# Refining an antibody Fv against a PTS sugar transporter

The target is a PTS sugar transporter from Erwiniaceae, possibly a single domain of it. The site consists mainly of strands and loops and mixes hydrophobic, polar and charged side chains.

Target sequence: MVSLKSFKHYFSRQSPPAGEPPVDGALLERLMRCFGGRDNIRQVDACLTRLRVTVASLAAVDTAGLQQAGAIGVVILGDEVHAIFGTQSDRLRQLLETRFFQPQ

Starting antibody: VH: EVQLVESGGGLVQPGGSLRLSCAASGFTSDLYEISWVRQAPGKGLEWVASILMSNGNPDYADSVKGRFTISADTSKNTAYLQMNSLRAEDTAVYYCARLDLLIAGFDLWGQGTLVTVSS VL: DIQMTQSPSSLSASVGDRVTITCRASQDVGYDLAWYQQKPGKAPKLLIYSADNLQSGVPSRFSGSGSGTDFTLTISSLQPEDFATYYCQQQKSIPFTFGQGTKVEIK

In silico complex, binder last:
């Protein structure tokens, strides 16, 4: 298994703007678009610091848009796009799954 | 020197309030969160709350939600934990800890401040 | 909540022994697990992040392994300064729960 420590490409250190948009439906729709839309998303996952989205095509992913939506940085590991939202990451995963990936 | 220093612990009656501070020195980074982790006497560790220093976004354990508020003053590189409606089970040493967002680990801890809630 | 169960709760070992501590998660946490060392009267210290990555400044006798629900911390040759309590912590979902701890005592 390849360790995450051995794959360090494309990290950004840009400071986010003061204040952040609230977590609401508009933010969730924006995140979906940034990951290339529902058809581009294979899996939504999270850990303590990262929202981790497996995508079909990296070319459809808007990494600058993810940072403008509040990610401190974006890391690409294979076909996984890791947007660093900190401990908010799991809350974002839950909201995305509830809004877009629940049958019903 | 790179360090976190907690302050504000003490003895308080049930139902009372207390404000803890976590002052960071030797680093400023938009790549970290400050968390509070507590340890009741003779017990293990319990994550309590976190705040992303760059934007002020908080998160809480269910056991403290609605009673505790975490906040940040980035100009002082300091996080605060406002604890209201304190209960005996909140008695603990409260550590602040830095979460390194790149490695996903609490890589820097303060020395802790004791909060005692008793009649 | 994801419950983290460590085994054993305590152990006694001699300097030079190989020591293993296990941690079991109640749900799959992938590789999202950290290990900490805490000495009496001191704050915890990060040893291992992401299941098997050694934190800077931590001696190479410490190692982590596992994924999913079963994880192991190994001390290959126990030293006197390794007398401490060890905690695992899952980092998959809120609340970020810790194991109950494993106390390592030197015989």
């Amino acid at each position: 298994m390849v360790s995450l420590k051995s794959f360090k490409h494309y990290f950004s250190r840009q400071s986010p703007p003061a204040g952040e948009p609230p977590v609401d439906g508009a933010l969730l729709e924006r995140l979906m678009r940034c990951f290339g839309g529902r058809d581009n998303i294979r899996q939504v996952d999270a850990c303590l610091t990262r929202l981790r989205v497996t995508v079909a095509s990296l070319a459809a992913v808007d990494t600058a848009g993810l940072q403008q939506a509040g990610a401190i940085g974006v890391v690409i590991l294979g076909d996984e796009v890791h947007a660093i939202f900190g401990t908010q990451s799991d809350r974002l995963r839950q909201l995305l799954e509830t809004r877009f990936f629940q049958p019903q | 020197e790179v360090q976190l220093v907690e302050s504000g612990g003490g003895l308080v009656q049930p139902g009372g309030s207390l404000r803890l501070s976590c002052a960071a020195s030797g680093f400023t980074s938009d790549l970290y969160e400050i968390s509070w982790v507590r340890q009741a006497p003779g017990k293990g560790l319990e994550w309590v709350a976190s705040i992303l220093m760059s934007n002020g976004n908080p998160d809480y354990a269910d056991s403290v939600k609605g009673r505790f508020t975490i906040s940040a003053d980035t100009s002082k590189n300091t996080a605060y934990l406002q604890m209201n409606s304190l209960r005996a089970e909140d008695t603990a040493v409260y550590y602040c800890a830095r979460l390194d967002l790149l490695i996903a680990g609490f890589d820097l801890w303060g020395q802790g401040t004791l909060v005692t809630v008793s009649s | 909540d994801i419950q983290m169960t460590q085994s054993p709760s305590s152990l006694s070992a001699s300097v030079g022994d190989r020591v293993t501590i296990t941690c079991r998660a109640s749900q799959d946490v992938g590789y999202d697990l950290a290990w900490y060392q805490q000495k009496p009267g001191k704050a915890p210290k990060l040893l291992i992040y992401s299941a098997d990555n050694l934190q800077s400044g931590v001696p190479s006798r410490f190692s982590g392994s596992g994924s999913g629900t079963d994880f192991t911390l190994t001390i290959s040759s126990l030293q006197p300064e390794d007398f401490a309590t060890y905690y695992c912590q899952q980092q998959k979902s809120i609340p970020f729960t810790f194991g109950q701890g494993t106390k390592v005592e030197i015989k």

All structures and binding effects here come from computation, not experiment. The prefixes H: and L: mark the antibody's heavy and light chains, each numbered sequentially; unprefixed residues belong to the target. Every round modifies the current lead, the best design so far.

## Round 1: L:Asn53→Gly

L:Asn53, in CDR-L2, only grazes Ser3. With L:Asn53→Gly in place, predicted binding stays about level. Glycine makes no lasting contact, and the H:Asp59 salt bridge to Arg91 disappears, suggesting that neither interaction matters much. The lead is unchanged.

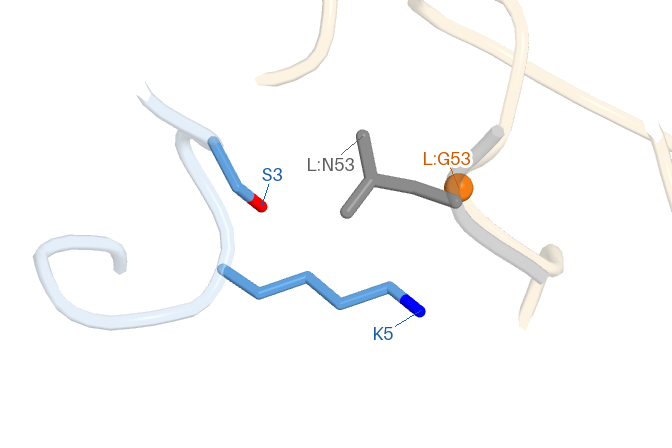
L:Asn53→Gly near Ser3 and Lys5, with the old side chain gray, the new one orange and target residues blue. Dashes in these pictures mark polar contacts in a single prediction; a bond that most other predictions lack is treated as absent in the text.

## Round 2: H:Asn55→Arg + H:Ala104→Gly

H:Asn55, in CDR-H2, hydrogen-bonds to Glu20, while H:Ala104, in CDR-H3, rests against Thr49. For this variant, the computed affinity improves, and it becomes the lead.

The arginine lies against Pro16 and Gly70 and hydrogen-bonds to the Gly70 backbone; the glycine just brushes Leu48 and Thr49. Arginine's reach may help, but either replacement could be responsible.

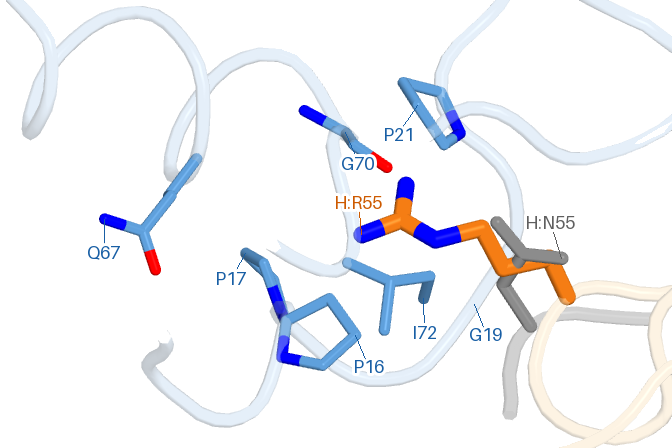
H:Asn55→Arg among target residues including Pro16, Gly70 and Ile72.

## Round 3: H:Gly104→Lys

H:Gly104 sits at the edge of contact with Leu48 and Thr49. The lysine variant is predicted to be a weaker binder than the current lead and is dropped.

Lysine presses against Thr49 and Arg50, bringing its positive charge near Arg52, and H:Leu101 loses its backbone hydrogen bond to Thr49. Repulsion and crowding are likely causes.

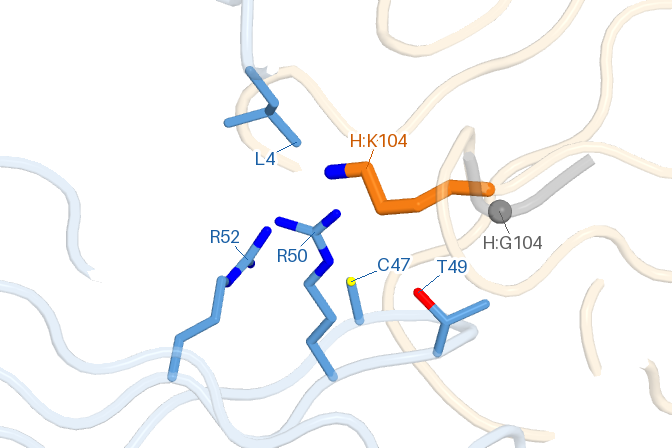
H:Gly104→Lys beside Thr49, Arg50 and Arg52.

## Round 4: H:Leu99→Glu + H:Leu102→Trp

In CDR-H3, H:Leu99 contacts Leu48 and Thr49, while H:Leu102 touches Phe11 and hydrogen-bonds through its backbone to Arg50. With these replacements, modelled binding falls, so the lead stands.

Glutamate keeps the same neighbours, and tryptophan keeps the backbone bond while trading Phe11 for Val75. Burying a charge against Leu48 is probably costly, though tryptophan's bulk may contribute.

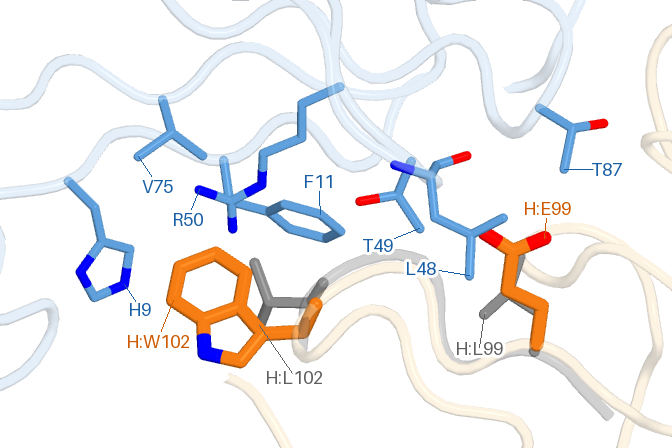
H:Leu99→Glu + H:Leu102→Trp with Leu48, Thr49, Arg50 and Val75.

## Round 5: H:Asp100→Pro + L:Lys92→Tyr

H:Asp100 makes slight contact with Thr49. L:Lys92, in CDR-L3, forms a salt bridge with Asp45 but also lies near the like charge of Arg52. For this variant, predicted affinity declines sharply, and it is discarded.

No reliable binding arrangement emerges. Proline may distort CDR-H3, and tyrosine cannot supply the salt bridge, but their effects cannot be separated.

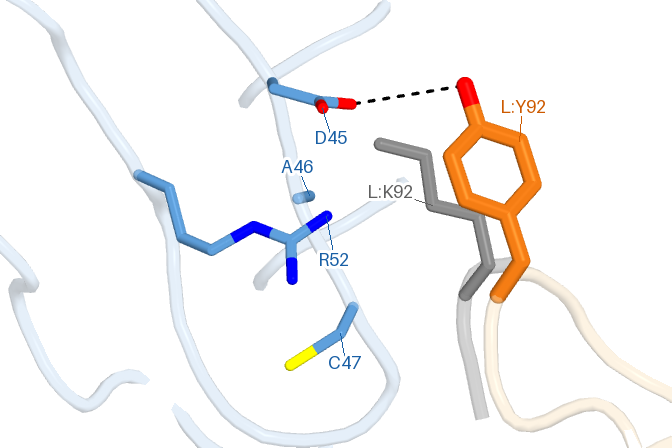
L:Lys92→Tyr with Asp45, Ala46, Cys47 and Arg52.

## Round 6: H:Glu33→Gln

H:Glu33, in CDR-H1, lies against Gly86 and Thr87, hydrogen-bonding to the latter's side chain and backbone. The glutamine variant is a stronger predicted binder than the current lead and takes its place.

Glutamine preserves the hydrogen bonds, although some packing loosens, including H:Arg55 against Gly70. A neutral amide probably serves this uncharged patch at a lower cost of shedding water than a carboxylate.

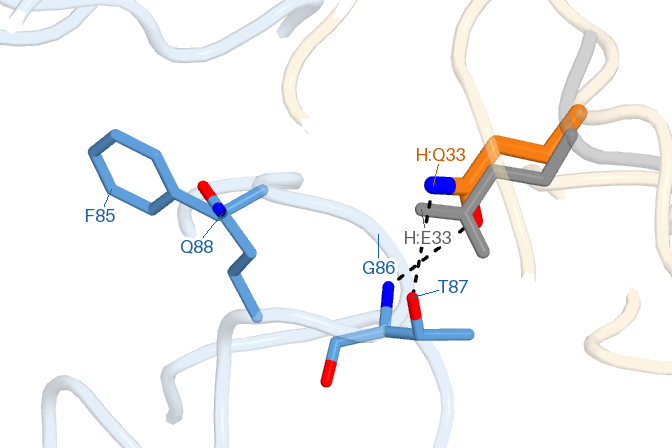
H:Glu33→Gln beside Gly86 and Thr87.

## Round 7: H:Ser54→Val + L:Asp32→Leu

H:Ser54, in CDR-H2, has no persistent target contact. L:Asp32, in CDR-L1, touches Cys47 and forms a salt bridge with Arg52. With this pair in place, computed binding falls steeply, and the lead is retained.

The complex cannot be modelled with confidence. Depriving Arg52 of its acidic partner is a plausible cause, though this round does not isolate it.

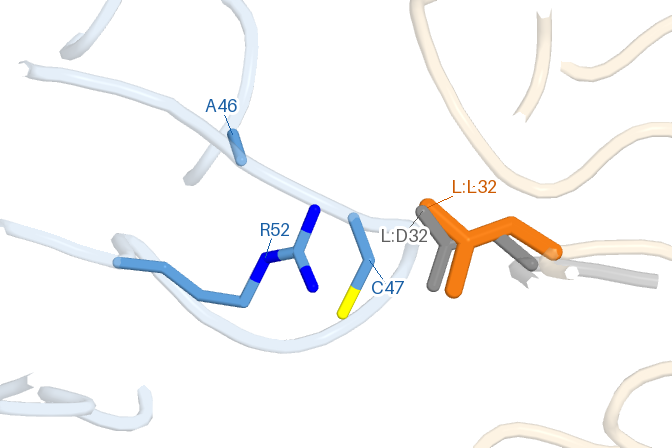
L:Asp32→Leu near Ala46, Cys47 and Arg52.

## Round 8: H:Asn57→Tyr + H:Ile103→Thr

H:Asn57 skims Glu20, Pro21 and Gln88, while H:Ile103 has no stable partner on the target. For this variant, predicted affinity holds roughly steady, and the lead stays.

Tyrosine lies along Gly19, Glu20 and Pro21, and threonine grazes Leu4. Elsewhere, H:Asp59 exchanges Arg91 for a hydrogen bond to Thr87, and L:Tyr31 gains one to Arg52. Gains and losses may cancel.

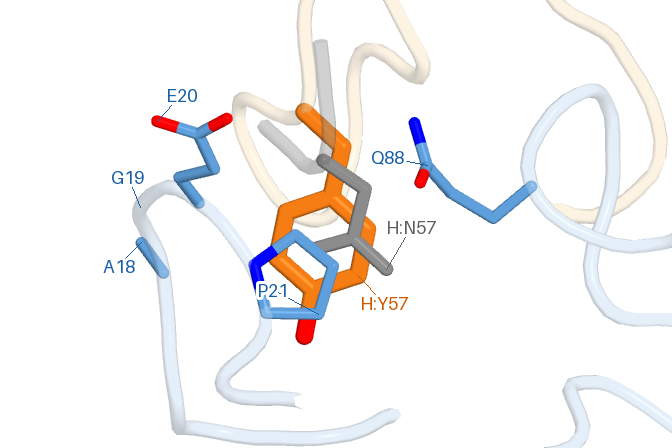
H:Asn57→Tyr alongside Gly19, Glu20, Pro21 and Gln88.

## Round 9: H:Ser54→Val + L:Phe96→Ile

H:Ser54 does not engage the target, whereas L:Phe96, in CDR-L3, contacts Leu48 and Thr87. This variant is predicted to be a much stronger binder than the current lead and is carried forward.

Valine remains out of contact, isoleucine keeps only Leu48, and the antibody shifts on the target. H:Asp30 gains a salt bridge to Arg13, H:Gln33 settles against Thr87 and H:Arg55 regains Gly70, while H:Asp59 leaves Arg91 and H:Ser50 leaves Thr87.

The smaller isoleucine may permit a better fit, although neither replacement is tested alone. Valine's presence here also points to L:Asp32→Leu as the likelier problem in round 7.

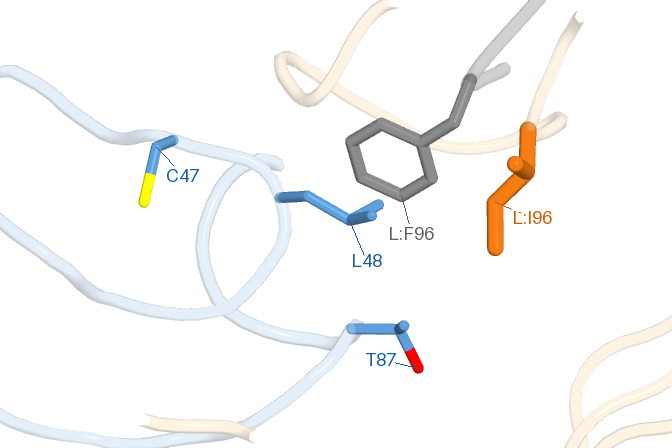
L:Phe96→Ile with Cys47, Leu48 and Thr87.

## Round 10: H:Leu102→Met + L:Tyr31→Leu

H:Leu102 now touches Ile84 and retains its backbone bond to Arg50. L:Tyr31 contacts Met1 and hydrogen-bonds to Arg52. With both replaced, modelled binding stays about level, so neither change is kept.

Methionine preserves the backbone bond and reaches Leu4 and Val75, while the new leucine loses touch with the target. The tyrosine may be dispensable, or methionine may offset its loss.

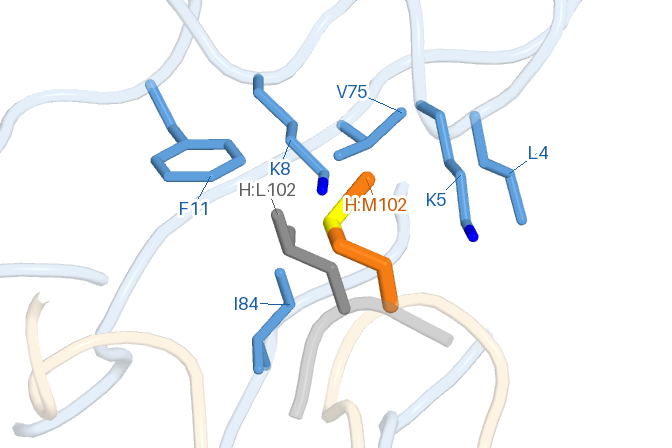
H:Leu102→Met among residues including Leu4, Val75 and Ile84.

## Round 11: L:Asn53→Ile

L:Asn53 now rests against Ser3. For the isoleucine variant, computed affinity holds roughly steady, leaving the lead in place. Isoleucine contacts Met1 instead. Together with the glycine result, this suggests a tolerant position beside the target's N-terminus.

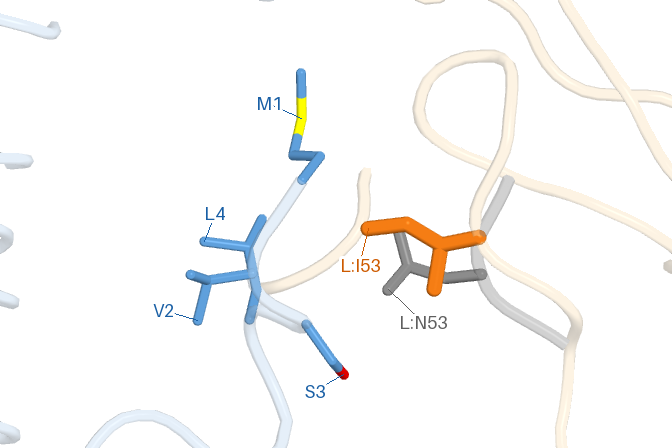
L:Asn53→Ile beside Met1, Val2, Ser3 and Leu4.

## Round 12: L:Asp52→Asn

L:Asp52, in CDR-L2, only brushes Met1. The asparagine variant is little different from the current lead in predicted binding and is set aside. It makes no lasting contact, though H:Asp59 gains a hydrogen bond to Gln88. This peripheral charge appears unimportant.

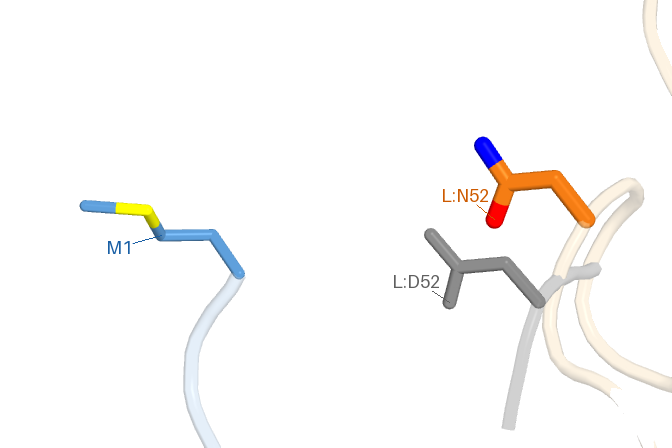
L:Asp52→Asn near Met1.

## Round 13: H:Asp30→Ser + H:Asn57→Arg

H:Asp30, in CDR-H1, forms a salt bridge with Arg13, and H:Asn57 now hydrogen-bonds to Glu20. With these replacements, predicted binding stays about level, and the lead remains.

Serine merely grazes Arg13 and Ile72. Arginine forms a salt bridge with Glu20, touches Gln88 and hydrogen-bonds to the Phe85 backbone. One bridge may compensate for the other, or both may contribute little.

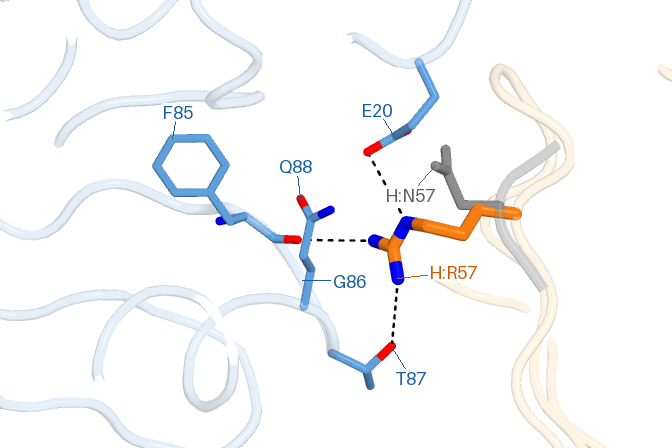
H:Asn57→Arg with Glu20, Phe85 and Gln88.

## Round 14: H:Leu101→Ile + L:Tyr49→Arg

H:Leu101 fits against Thr49, Ile84 and Gly86, with a backbone hydrogen bond to Thr49. The framework residue L:Tyr49 lightly touches Leu4. For this variant, modelled affinity declines sharply, and it is rejected.

Isoleucine keeps the backbone bond but loses Gly86, and arginine finds no steady partner. H:Val54 reaches Ile72, but H:Leu99 releases Leu48, H:Gln33 loosens against Thr87 and the Arg13 salt bridge breaks. Isoleucine's branching near the backbone could disturb the central fit, as could the new framework charge.

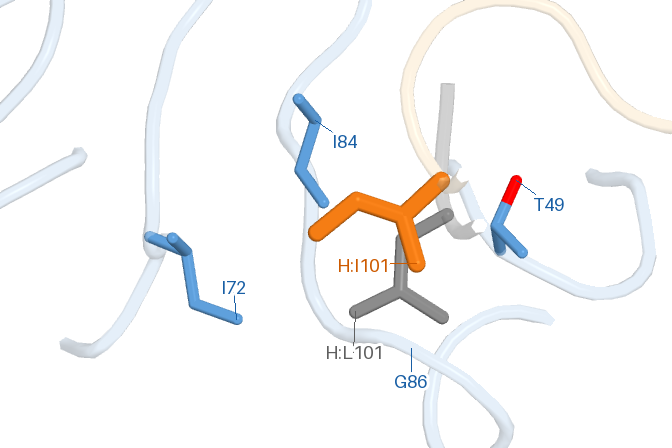
H:Leu101→Ile with Thr49, Ile72, Ile84 and Gly86.

## Round 15: H:Asn57→Arg

H:Asn57 lies against Glu20 and hydrogen-bonds to it. The arginine variant is about equal to the current lead in predicted binding and is not adopted.

Arginine touches Glu20 and Gln88, but this time forms no salt bridge and approaches the positive Arg91. Position 57 appears permissive, and comparison with round 13 suggests that H:Asp30 is not essential.

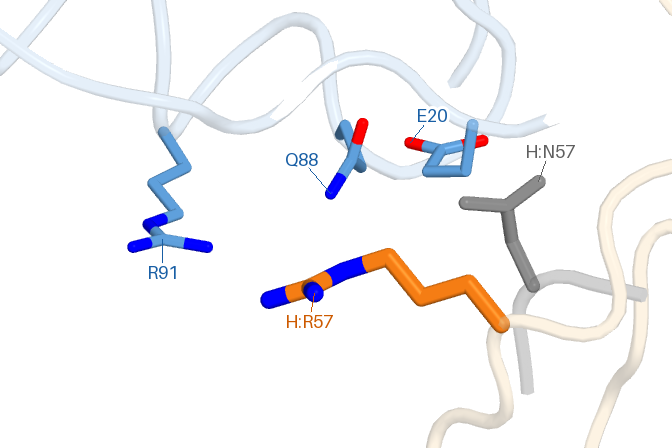
H:Asn57→Arg with Glu20, Gln88 and Arg91.

## What this target wants

The best design is the round 9 lead, carrying H:Glu33→Gln + H:Ser54→Val + H:Asn55→Arg + H:Ala104→Gly + L:Phe96→Ile. Its interface is confidently modelled, and its predicted binding is far stronger than the starting antibody's.

Final antibody: VH: EVQLVESGGGLVQPGGSLRLSCAASGFTSDLYQISWVRQAPGKGLEWVASILMVRGNPDYADSVKGRFTISADTSKNTAYLQMNSLRAEDTAVYYCARLDLLIGGFDLWGQGTLVTVSS VL: DIQMTQSPSSLSASVGDRVTITCRASQDVGYDLAWYQQKPGKAPKLLIYSADNLQSGVPSRFSGSGSGTDFTLTISSLQPEDFATYYCQQQKSIPITFGQGTKVEIK

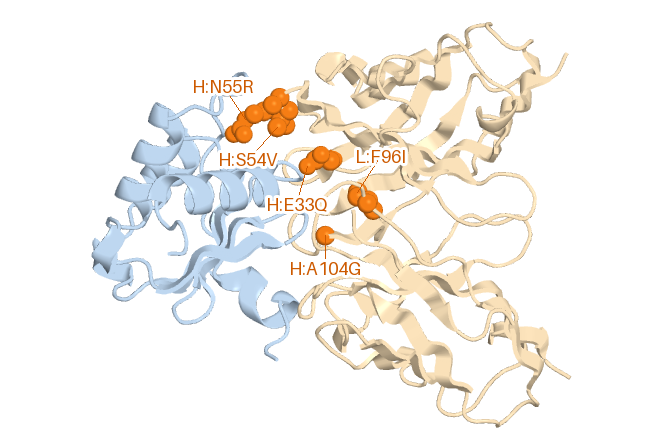
The final complex, with the target pale blue, the antibody pale orange and side chains that differ from the start as orange spheres.

The predictions favor a hydrophobic centre, with H:Leu99 and L:Ile96 against Leu48 and H:Leu101 against Thr49, Ile84 and Gly86. Backbone hydrogen bonds from H:Leu101, H:Leu102, L:Gln91 and L:Lys92 hold the stretch from Leu48 to Arg50.

Around that centre, they favor a neutral amide at H:33 for Thr87, an acid at L:32 for Arg52, a base at L:92 for Asp45, a long arginine at H:55 for Pro16 and Gly70, and a small residue at H:104. Among these preferences, only those at H:33 and H:104 have support from single replacements. H:57, L:52 and L:53 appear tolerant.

The predictions argue against lysine at H:104 and, less certainly, against charge at H:99 or L:49, proline at H:100, isoleucine at H:101, tryptophan at H:102, and removing the salt bridges to Arg52 and Asp45.